The target is a bacterial DUF2442 domain-containing protein.

Target sequence: MILHVTDAKHLQDYQIWLKFNDDAEGVVDLSKELWGGMFEPLKDLSLFSQVKLDTELDTIVWPNGADLAPEFLHELLQQSQGTQHV

Starting antibody Fv, numbered sequentially along each chain: VH: QVQLVQSGAEVKKPGASVKVSCKASGYTKYNQVINWVRQATGQGLEWMGWINLEGDYKGYAQKFQGRVTMTRNTSISTAYMELSSLRSEDTAVYYCARENYLTSGSNFAYWGQGTTVTVSS VL: QSVLTQPPSVSAAPGQKVTISCSGSSSIDEDFRISWYQQLPGTAPKLLIYDTKRASSGIPDRFSGSKSGTSATLGITGLQTGDEADYYCGTYDSSLDQNDVFGGGTKLTVL

The predicted pose of the binder on its target:
Amino acid sequence: MILHVTDAKHLQDYQIWLKFNDDAEGVVDLSKELWGGMFEPLKDLSLFSQVKLDTELDTIVWPNGADLAPEFLHELLQQSQGTQHV
Amino acid sequence: QVQLVQSGAEVKKPGASVKVSCKASGYTKYNQVINWVRQATGQGLEWMGWINLEGDYKGYAQKFQGRVTMTRNTSISTAYMELSSLRSEDTAVYYCARENYLTSGSNFAYWGQGTTVTVSS
Amino acid sequence: QSVLTQPPSVSAAPGQKVTISCSGSSSIDEDFRISWYQQLPGTAPKLLIYDTKRASSGIPDRFSGSKSGTSATLGITGLQTGDEADYYCGTYDSSLDQNDVFGGGTKLTVL
Repeated sequence: MILHVTDAKHLQDYQIWLKFNDDAEGVVDLSKELWGGMFEPLKDLSLFSQVKLDTELDTIVWPNGADLAPEFLHELLQQSQGTQHV
Repeated sequence: QVQLVQSGAEVKKPGASVKVSCKASGYTKYNQVINWVRQATGQGLEWMGWINLEGDYKGYAQKFQGRVTMTRNTSISTAYMELSSLRSEDTAVYYCARENYLTSGSNFAYWGQGTTVTVSS
Repeated sequence: QSVLTQPPSVSAAPGQKVTISCSGSSSIDEDFRISWYQQLPGTAPKLLIYDTKRASSGIPDRFSGSKSGTSATLGITGLQTGDEADYYCGTYDSSLDQNDVFGGGTKLTVL
């Protein structure tokens, strides 16, 4: 199945609530992922909070053009929920 | 598969400019940033800056501010790096590189073949 | 400022193990990931290791990475003559906004 982000909302700090087309949903924390290139400016919360779902890309984007792949975001969600059996 | 194909070798005089192109193909729609890295003969890798192919966003390494200009033509998925006021120290192989779209941060998974620029007096 | 330091050269015989160090300066965030690149003579660099993991299944198991704080180590076991190359570490330096950095490189000679 090709993963898509289907809904997104900035909560507080670097936390974003996400929903995917596989019905997974929850909060990811991006505080440790905002480094390099286009992501460094996103450390400014006034810019970070302007995150939006782009329905043509089927993922979140920021006004400076940064985006993150749904597969990356989905992996972060699973890690934060501690549901992995290793 | 992501491929990066660069323009051919260049020979330049000191004080001139050079413009190197990098055409991307086989890409995913995410994280469409092209980085530029150079390597003088027998020397290490030196990052020069980045440009987004989809938007007018870019950043330059401080060492190259004022001499480097990065541009793009989105319709042909091509990035350009122009270096002005060339000196013999600018003789190097110039690479374009792209990060893996499944991660954040510095992990250049895809590289162009390199463009040799020779600056000779 | 130099932020990543590598030994200029290492050598070992075929079949042996070698390690290559990459020491980060205090400006490197301990949470940032360190990557390793192999550059065979006359070729572009190739990503071997991202954040202690092999970059793809095409990278042989004899290549490994480890990290402690801002320092990293590339390990190569079962050395082959084809491993003779230059090796670079790389990361992002958060103190130099929008700046990726590479170590100075390590030449591996297989004798």

All structures and binding outcomes described here are computational predictions, and none was measured in an experiment.

## Variant 1: heavy-chain Y30R, S104D and S106N

The first variant combined heavy-chain Y30R, S104D and S106N, and it ranked far worse than the starting design. In CDR-H1, Y30 had hydrogen-bonded to the backbone of target L57 and rested against target T59, D67, A69 and P70. In CDR-H3, S104 had hydrogen-bonded to target E33, while S106 only grazed target W35.

The variant could not be placed reliably on the target, so its contacts are unknown. Losing the aromatic ring and putting an aspartate beside a glutamate are both plausible liabilities, but their effects could not be separated.

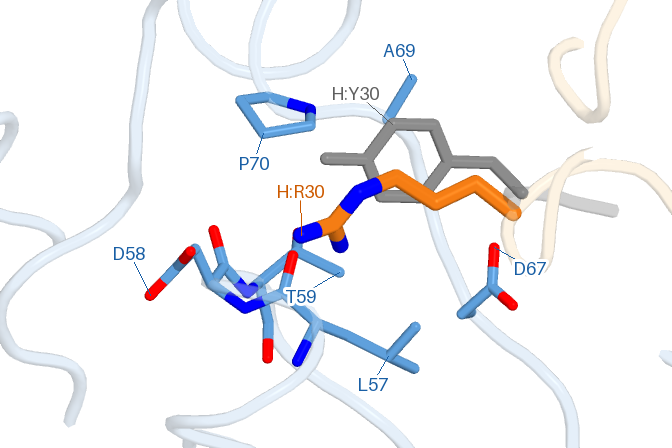
Heavy-chain Y30R is overlaid on the earlier design's pose, with the old side chain in gray, the new one in orange and target L57, D58, T59, D67, A69 and P70 in blue. Dashes in these pictures mark polar contacts in a single prediction; the text goes by what most predictions agree on, which may be fewer bonds.

## Variant 2: heavy-chain Y30H

Heavy-chain Y30H, made alone on the starting design, gave a large predicted loss. Histidine keeps a flat ring, but it is smaller and more polar than tyrosine, and probably covers the patch around target A69 and P70 less well. No dependable binding pose emerged to check that inference against.

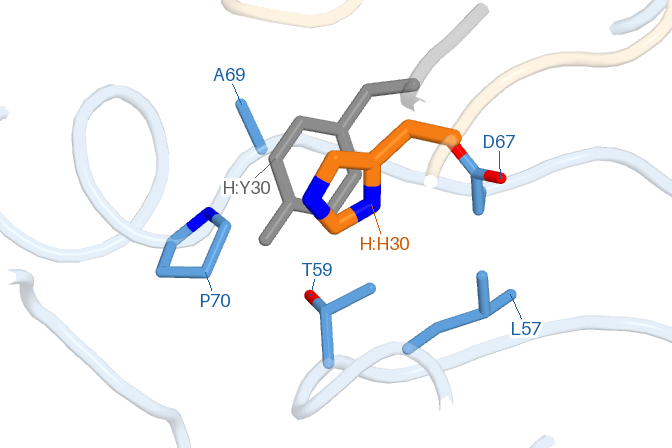
Heavy-chain Y30H is shown with target L57, T59, D67, A69 and P70.

## Variant 3: heavy-chain Q32L and G105S, light-chain F32H

Together, heavy-chain Q32L and G105S and light-chain F32H had a negative predicted effect, so the starting design stayed in place. Heavy-chain Q32 had made no consistent contact with the target, and heavy-chain G105 had only brushed target W35. Light-chain F32, in CDR-L1, had packed directly against that tryptophan. A more polar ring there is a natural suspect, but the new pose was uncertain and any of the three substitutions could have contributed.

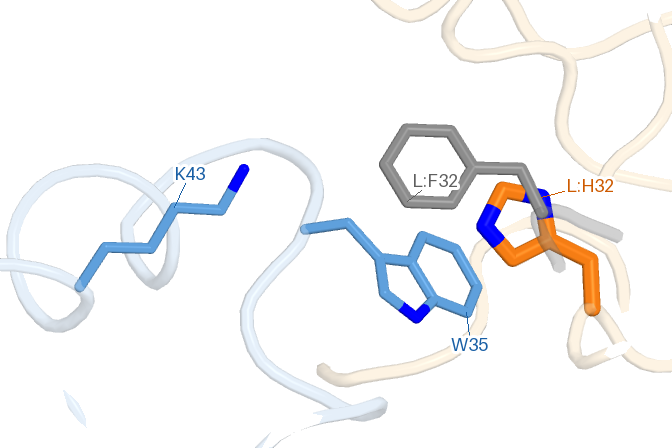
Light-chain F32H is shown near target W35 and K43.

## Variant 4: light-chain F32A

With light-chain F32A, the antibody was predicted to bind more tightly than the starting design. Alanine still packed against target W35, as phenylalanine had, and light-chain D29 now reached the same tryptophan.

An aromatic residue touching another aromatic can look indispensable, yet here a methyl group kept the contact. The smaller side chain may have let CDR-L1 settle more closely around the target's indole ring. F32A was carried forward.

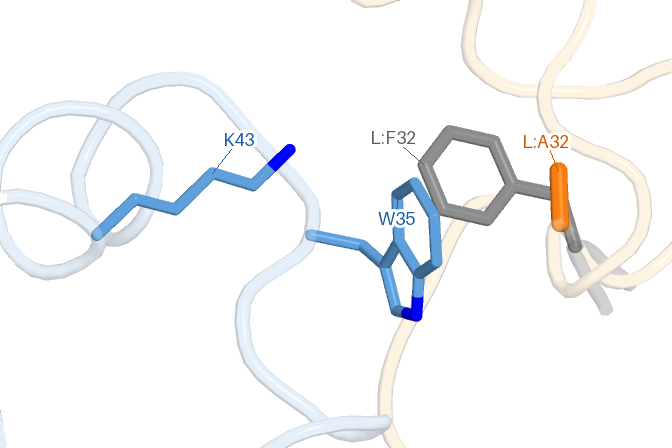
Light-chain F32A appears beside target W35 and K43.

## Variant 5: heavy-chain Y30V

Adding heavy-chain Y30V to the F32A design was expected to hurt badly. In that background, the tyrosine had kept its hydrogen bond to the backbone of target L57 and lay across target T59, A69 and P70. The valine variant yielded no trustworthy pose. Valine is hydrophobic but short, branched and without a polar tip, which suggests that this position needs reach and shape as well as nonpolar surface.

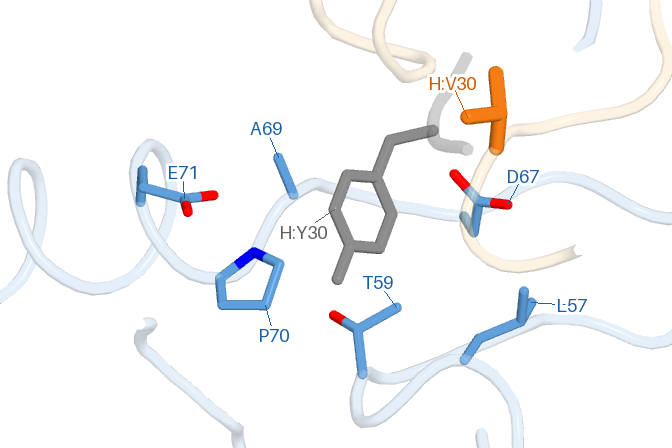
Heavy-chain Y30V is drawn with target L57, T59, D67, A69, P70 and E71.

## Variant 6: light-chain S94H

Light-chain S94H ranked worse than the best design so far. The serine, in CDR-L3, had made only glancing contact with target E40 and K43, whereas histidine hydrogen-bonded to both. Light-chain Y92 also gained packing against target E40, while light-chain D31 lost its packing against target K32.

The contacts do not readily explain this result. The loss in CDR-L1 may have mattered, or the new hydrogen bonds may not have repaid the cost of taking polar groups out of water.

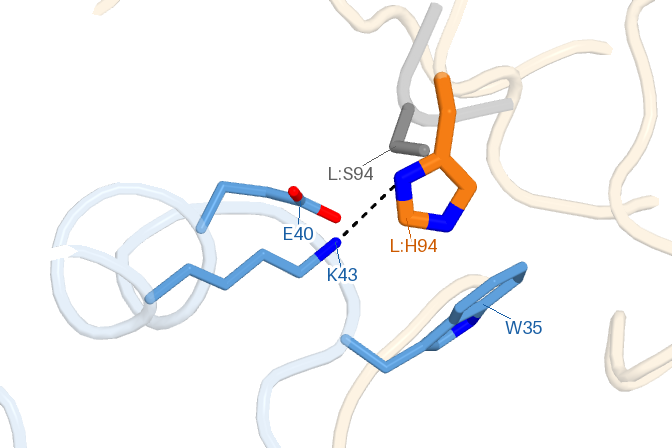
Light-chain S94H is shown with target W35, E40 and K43.

## Variant 7: light-chain Y92N

The predicted effect of light-chain Y92N was strongly negative. From CDR-L3, the tyrosine had packed against target W35 and G36 and hydrogen-bonded to target E40. Asparagine can also form hydrogen bonds, but it has neither the length nor the broad face of tyrosine. It probably could not span this part of the target loop, although the modelled complex was too uncertain to show what it did.

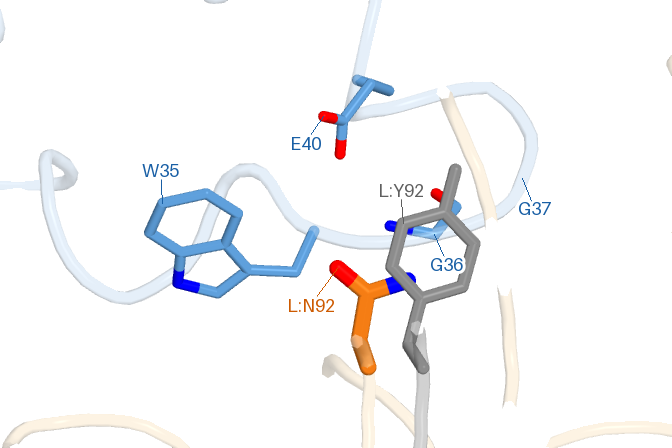
Light-chain Y92N appears alongside target W35, G36, G37 and E40.

## Variant 8: heavy-chain K29H

The variant carrying heavy-chain K29H was predicted to bind much more weakly than the best design so far. This CDR-H1 lysine had lain against target L57 and hydrogen-bonded to its backbone. Lysine suits that arrangement because it carries a donor at the end of a flexible hydrocarbon chain. The shorter, stiffer histidine may have been unable to do the same, but there was no reliable pose to inspect.

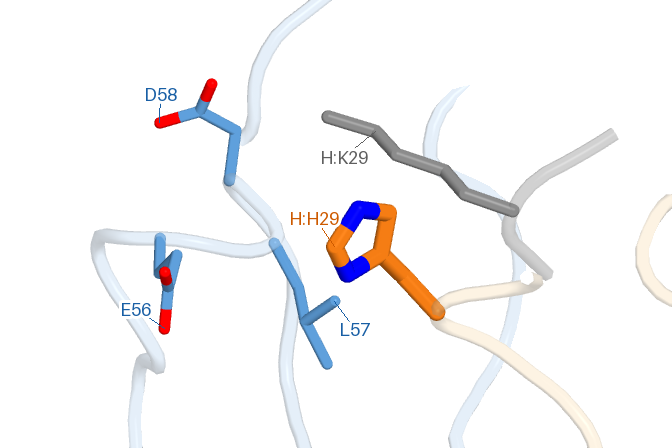
Heavy-chain K29H is shown next to target E56, L57 and D58.

## Variant 9: heavy-chain L102I

Heavy-chain L102I produced a predicted loss. Both leucine and isoleucine packed against target E71 from CDR-H3, but nearby heavy-chain S104 lost its packing against target E33. Isoleucine branches closer to the backbone, so it may have nudged the loop out of position. Even an exchange between isomers can preserve its own contact while disturbing a neighbor's.

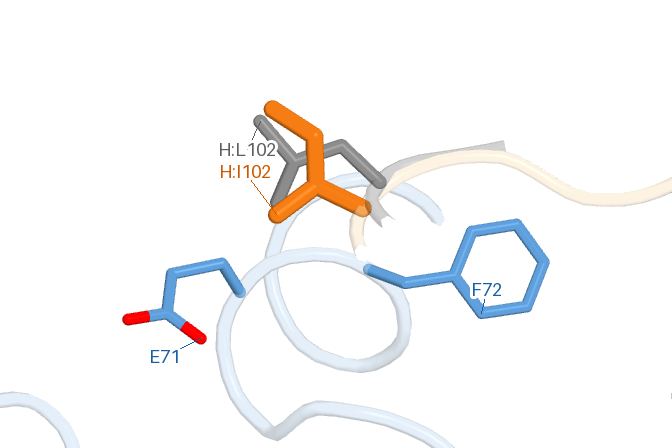
Heavy-chain L102I is drawn with target E71 and F72.

## Variant 10: light-chain Y92W

Light-chain Y92W ranked better than the best design so far, which still carried only F32A. Tryptophan retained the packing against target W35 and G36 and the hydrogen bond to target E40, and it extended onto target G37. Elsewhere, light-chain D31 gained contact with target W35, and light-chain S94 formed hydrogen bonds to target E40 and K43. Heavy-chain Y101 lost its packing against target A69.

Glycines leave the backbone accessible to a flat ring, and tryptophan offers a broad one while still supplying a hydrogen-bond donor. That reading also fits the poor showing of asparagine here. Y92W was kept alongside F32A.

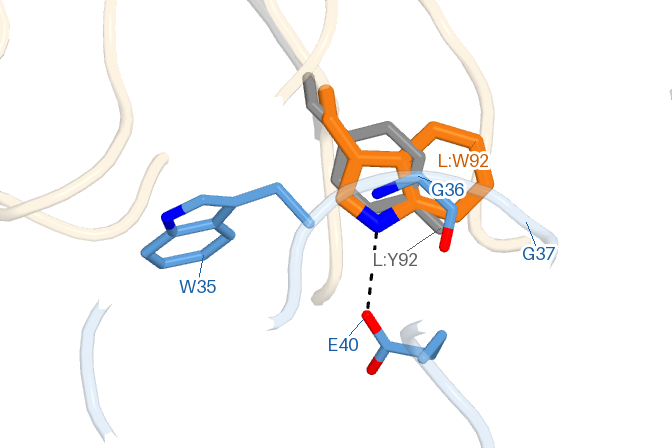
Light-chain Y92W is shown against target W35, G36, G37 and E40.

## Variant 11: heavy-chain Y30H

Heavy-chain Y30H was tried again, now with both light-chain substitutions present, and it ranked far worse. This time the contacts could be read. Histidine kept the hydrogen bond to the backbone of target L57 and packed against target L57, T59, A69 and P70, but lacked the tyrosine's contact with target D67. Heavy-chain K29 switched its hydrogen bond from the backbone of target L57 to that of target E56, and light-chain D31 came away from target W35.

Preserving the hydrogen bond at heavy-chain position 30 was therefore not enough. The shorter ring may have reached its partner only by shifting the surrounding interface.

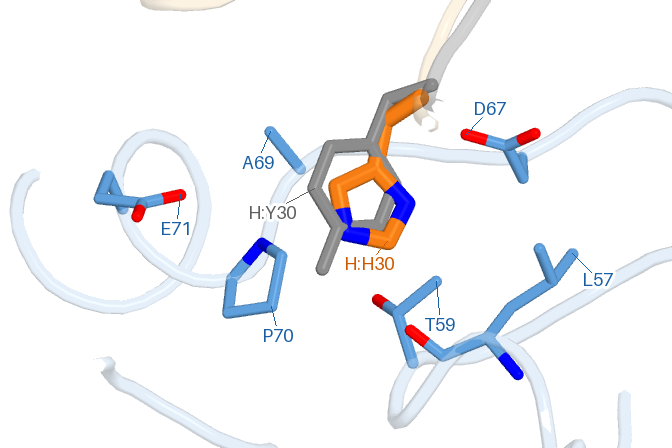
Heavy-chain Y30H appears among target L57, T59, D67, A69, P70 and E71.

## Variant 12: heavy-chain S104A

On its own, heavy-chain S104A was expected to hurt. Alanine kept the serine's packing against target E33 and F72, but the hydrogen bond to E33 disappeared. Because the substitution removes only a hydroxyl and no other contact changed, this is fairly direct evidence that the modelled hydrogen bond was useful.

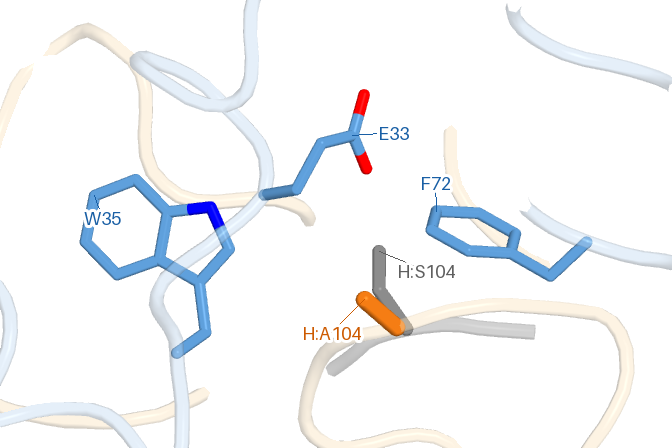
Heavy-chain S104A is shown with target E33, W35 and F72.

## Variant 13: heavy-chain K29G, T103D and S104G

A large predicted loss followed the combination of heavy-chain K29G, T103D and S104G. The glycines removed the side chains that had engaged target L57 at one site and target E33 and F72 at the other. T103D added a negative charge where threonine had just skimmed target F72, in a region with several acidic target residues. Lost contacts, looser loops and charge repulsion could all have played a part, and with no credible pose none can be singled out.

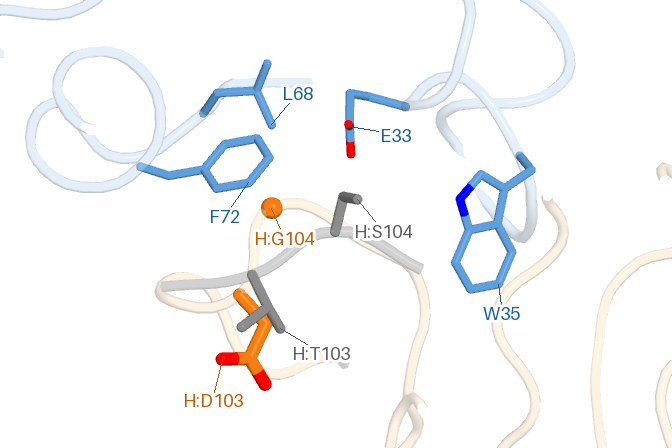
Heavy-chain S104G and T103D are drawn with target E33, W35, L68 and F72.

## Variant 14: light-chain A32W

Light-chain A32W was predicted to bind more weakly than the best design so far. The new tryptophan packed against target W35, as alanine had, but light-chain D29 and D31 both lost their contacts with that residue. This mirrored variant 4. Alanine had now outranked both phenylalanine and tryptophan, suggesting that a bulky side chain here holds the rest of CDR-L1 away from the target.

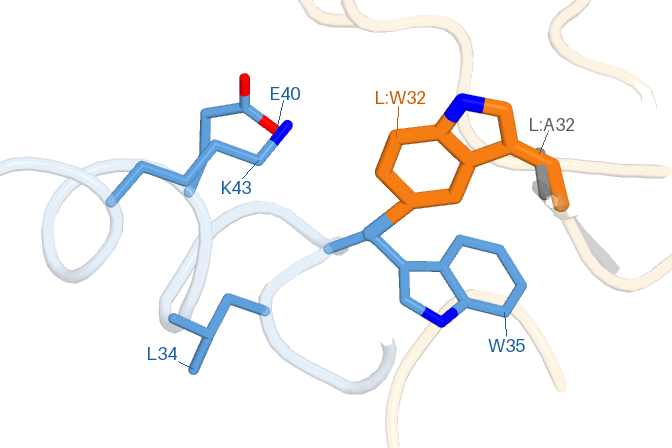
Light-chain A32W is shown near target L34, W35, E40 and K43.

## Variant 15: heavy-chain Y101N and S104A, light-chain S94T

Combining heavy-chain Y101N and S104A with light-chain S94T had a strongly negative predicted effect. Heavy-chain N101 packed against target A69, which the tyrosine had scarcely reached. Heavy-chain A104 touched target F39 in place of E33 and F72, and heavy-chain L102 picked up contact with target F72.

Light-chain T94 lacked the serine's hydrogen bonds to target E40 and K43. Light-chain W92 also lost its hydrogen bond to target E40, as did light-chain R33 to the backbone of target K32. S104A alone had cost less, so the other substitutions probably added to the damage, perhaps through this wider loss of polar contacts.

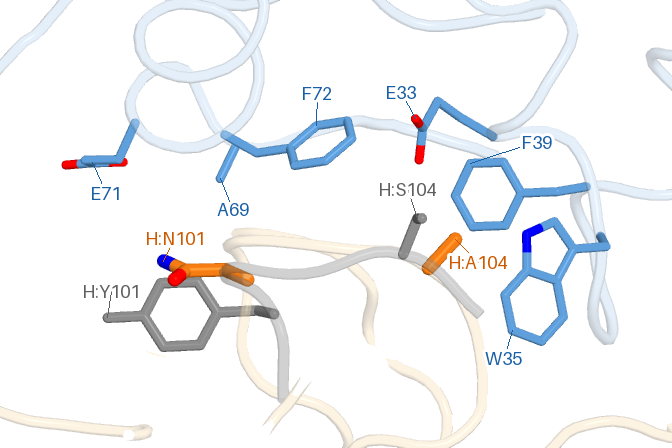
Heavy-chain S104A and Y101N appear with target E33, W35, F39, A69, E71 and F72.

## Variant 16: heavy-chain N31R, E54K and G105S

Heavy-chain N31R, E54K and G105S together gave a predicted gain, and all three were kept. In CDR-H1, R31 retained the hydrogen bond from its own backbone to target D67 and added packing against target F39. In CDR-H2, K54 lightly touched target L57, where the glutamate had made no steady contact. Heavy-chain S105, like the glycine, only grazed target W35. Heavy-chain N52 gained a hydrogen bond to the backbone of target G65, heavy-chain Y101 regained its packing against target A69, and heavy-chain Y30 lost its packing against target D67.

Arginine's length probably let it reach the phenylalanine, and the shift toward positive charge may have suited this acidic surface. None of the substitutions was tested alone, so the credit belongs to the set.

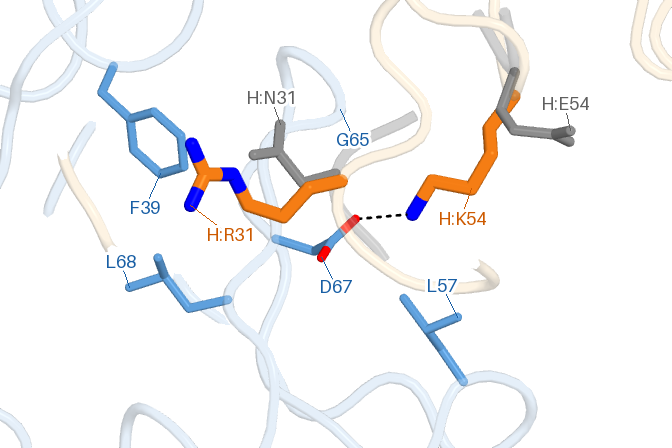
Heavy-chain N31R and E54K are shown with target F39, L57, G65, D67 and L68.

## The best design overall

Variant 16 was the best design overall. It carried light-chain F32A and Y92W and heavy-chain N31R, E54K and G105S, ranked far better than the starting design, and had a confidently predicted interface.

Final sequence: VH: QVQLVQSGAEVKKPGASVKVSCKASGYTKYRQVINWVRQATGQGLEWMGWINLKGDYKGYAQKFQGRVTMTRNTSISTAYMELSSLRSEDTAVYYCARENYLTSSSNFAYWGQGTTVTVSS VL: QSVLTQPPSVSAAPGQKVTISCSGSSSIDEDARISWYQQLPGTAPKLLIYDTKRASSGIPDRFSGSKSGTSATLGITGLQTGDEADYYCGTWDSSLDQNDVFGGGTKLTVL

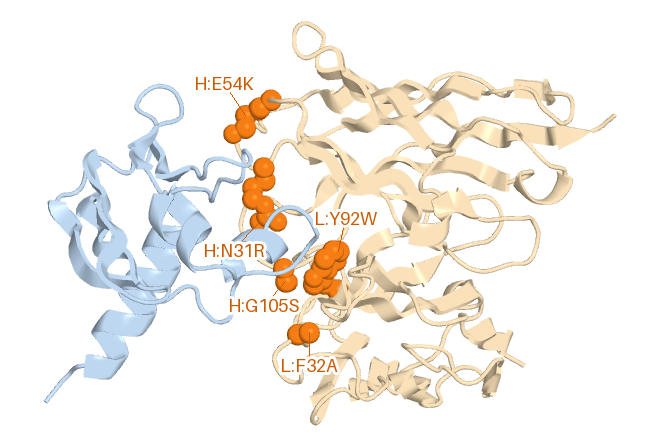
The whole final complex is shown with the target in pale blue, the binder in pale orange and the side chains that differ from the start as orange spheres.

## What this target wants from a binder

On the heavy chain, the predictions favor tyrosine at position 30, reaching the backbone of target L57 while covering target T59, A69 and P70. Lysine at heavy-chain 29 supports it against target L57. In CDR-H3, they favor leucine at 102 against target E71 and a serine hydroxyl at 104 for target E33. Heavy-chain R31, K54 and S105 are favored as a group. Heavy-chain V33, W50 and N52 around target M38, and heavy-chain Y57 along target P63 to G65, also form part of the interface but were never varied.

On the light chain, the predictions favor a broad aromatic with a hydrogen-bond donor at position 92, lying along target W35 to G37 and reaching target E40. They prefer small residues nearby: alanine at light-chain 32, apparently leaving room for its neighbors to meet target W35, and serine at light-chain 94. Light-chain R33, also never varied, supplies a salt bridge to target E33.

The predictions argue against shortening heavy-chain K29, heavy-chain Y30 or the aromatic at light-chain 92, against removing the hydroxyl of heavy-chain S104, and against adding bulk at light-chain 32 or 94. Several substitutions kept or added contacts of their own and still ranked worse, so the favored side chain tends to be one that also lets its neighbors reach the target.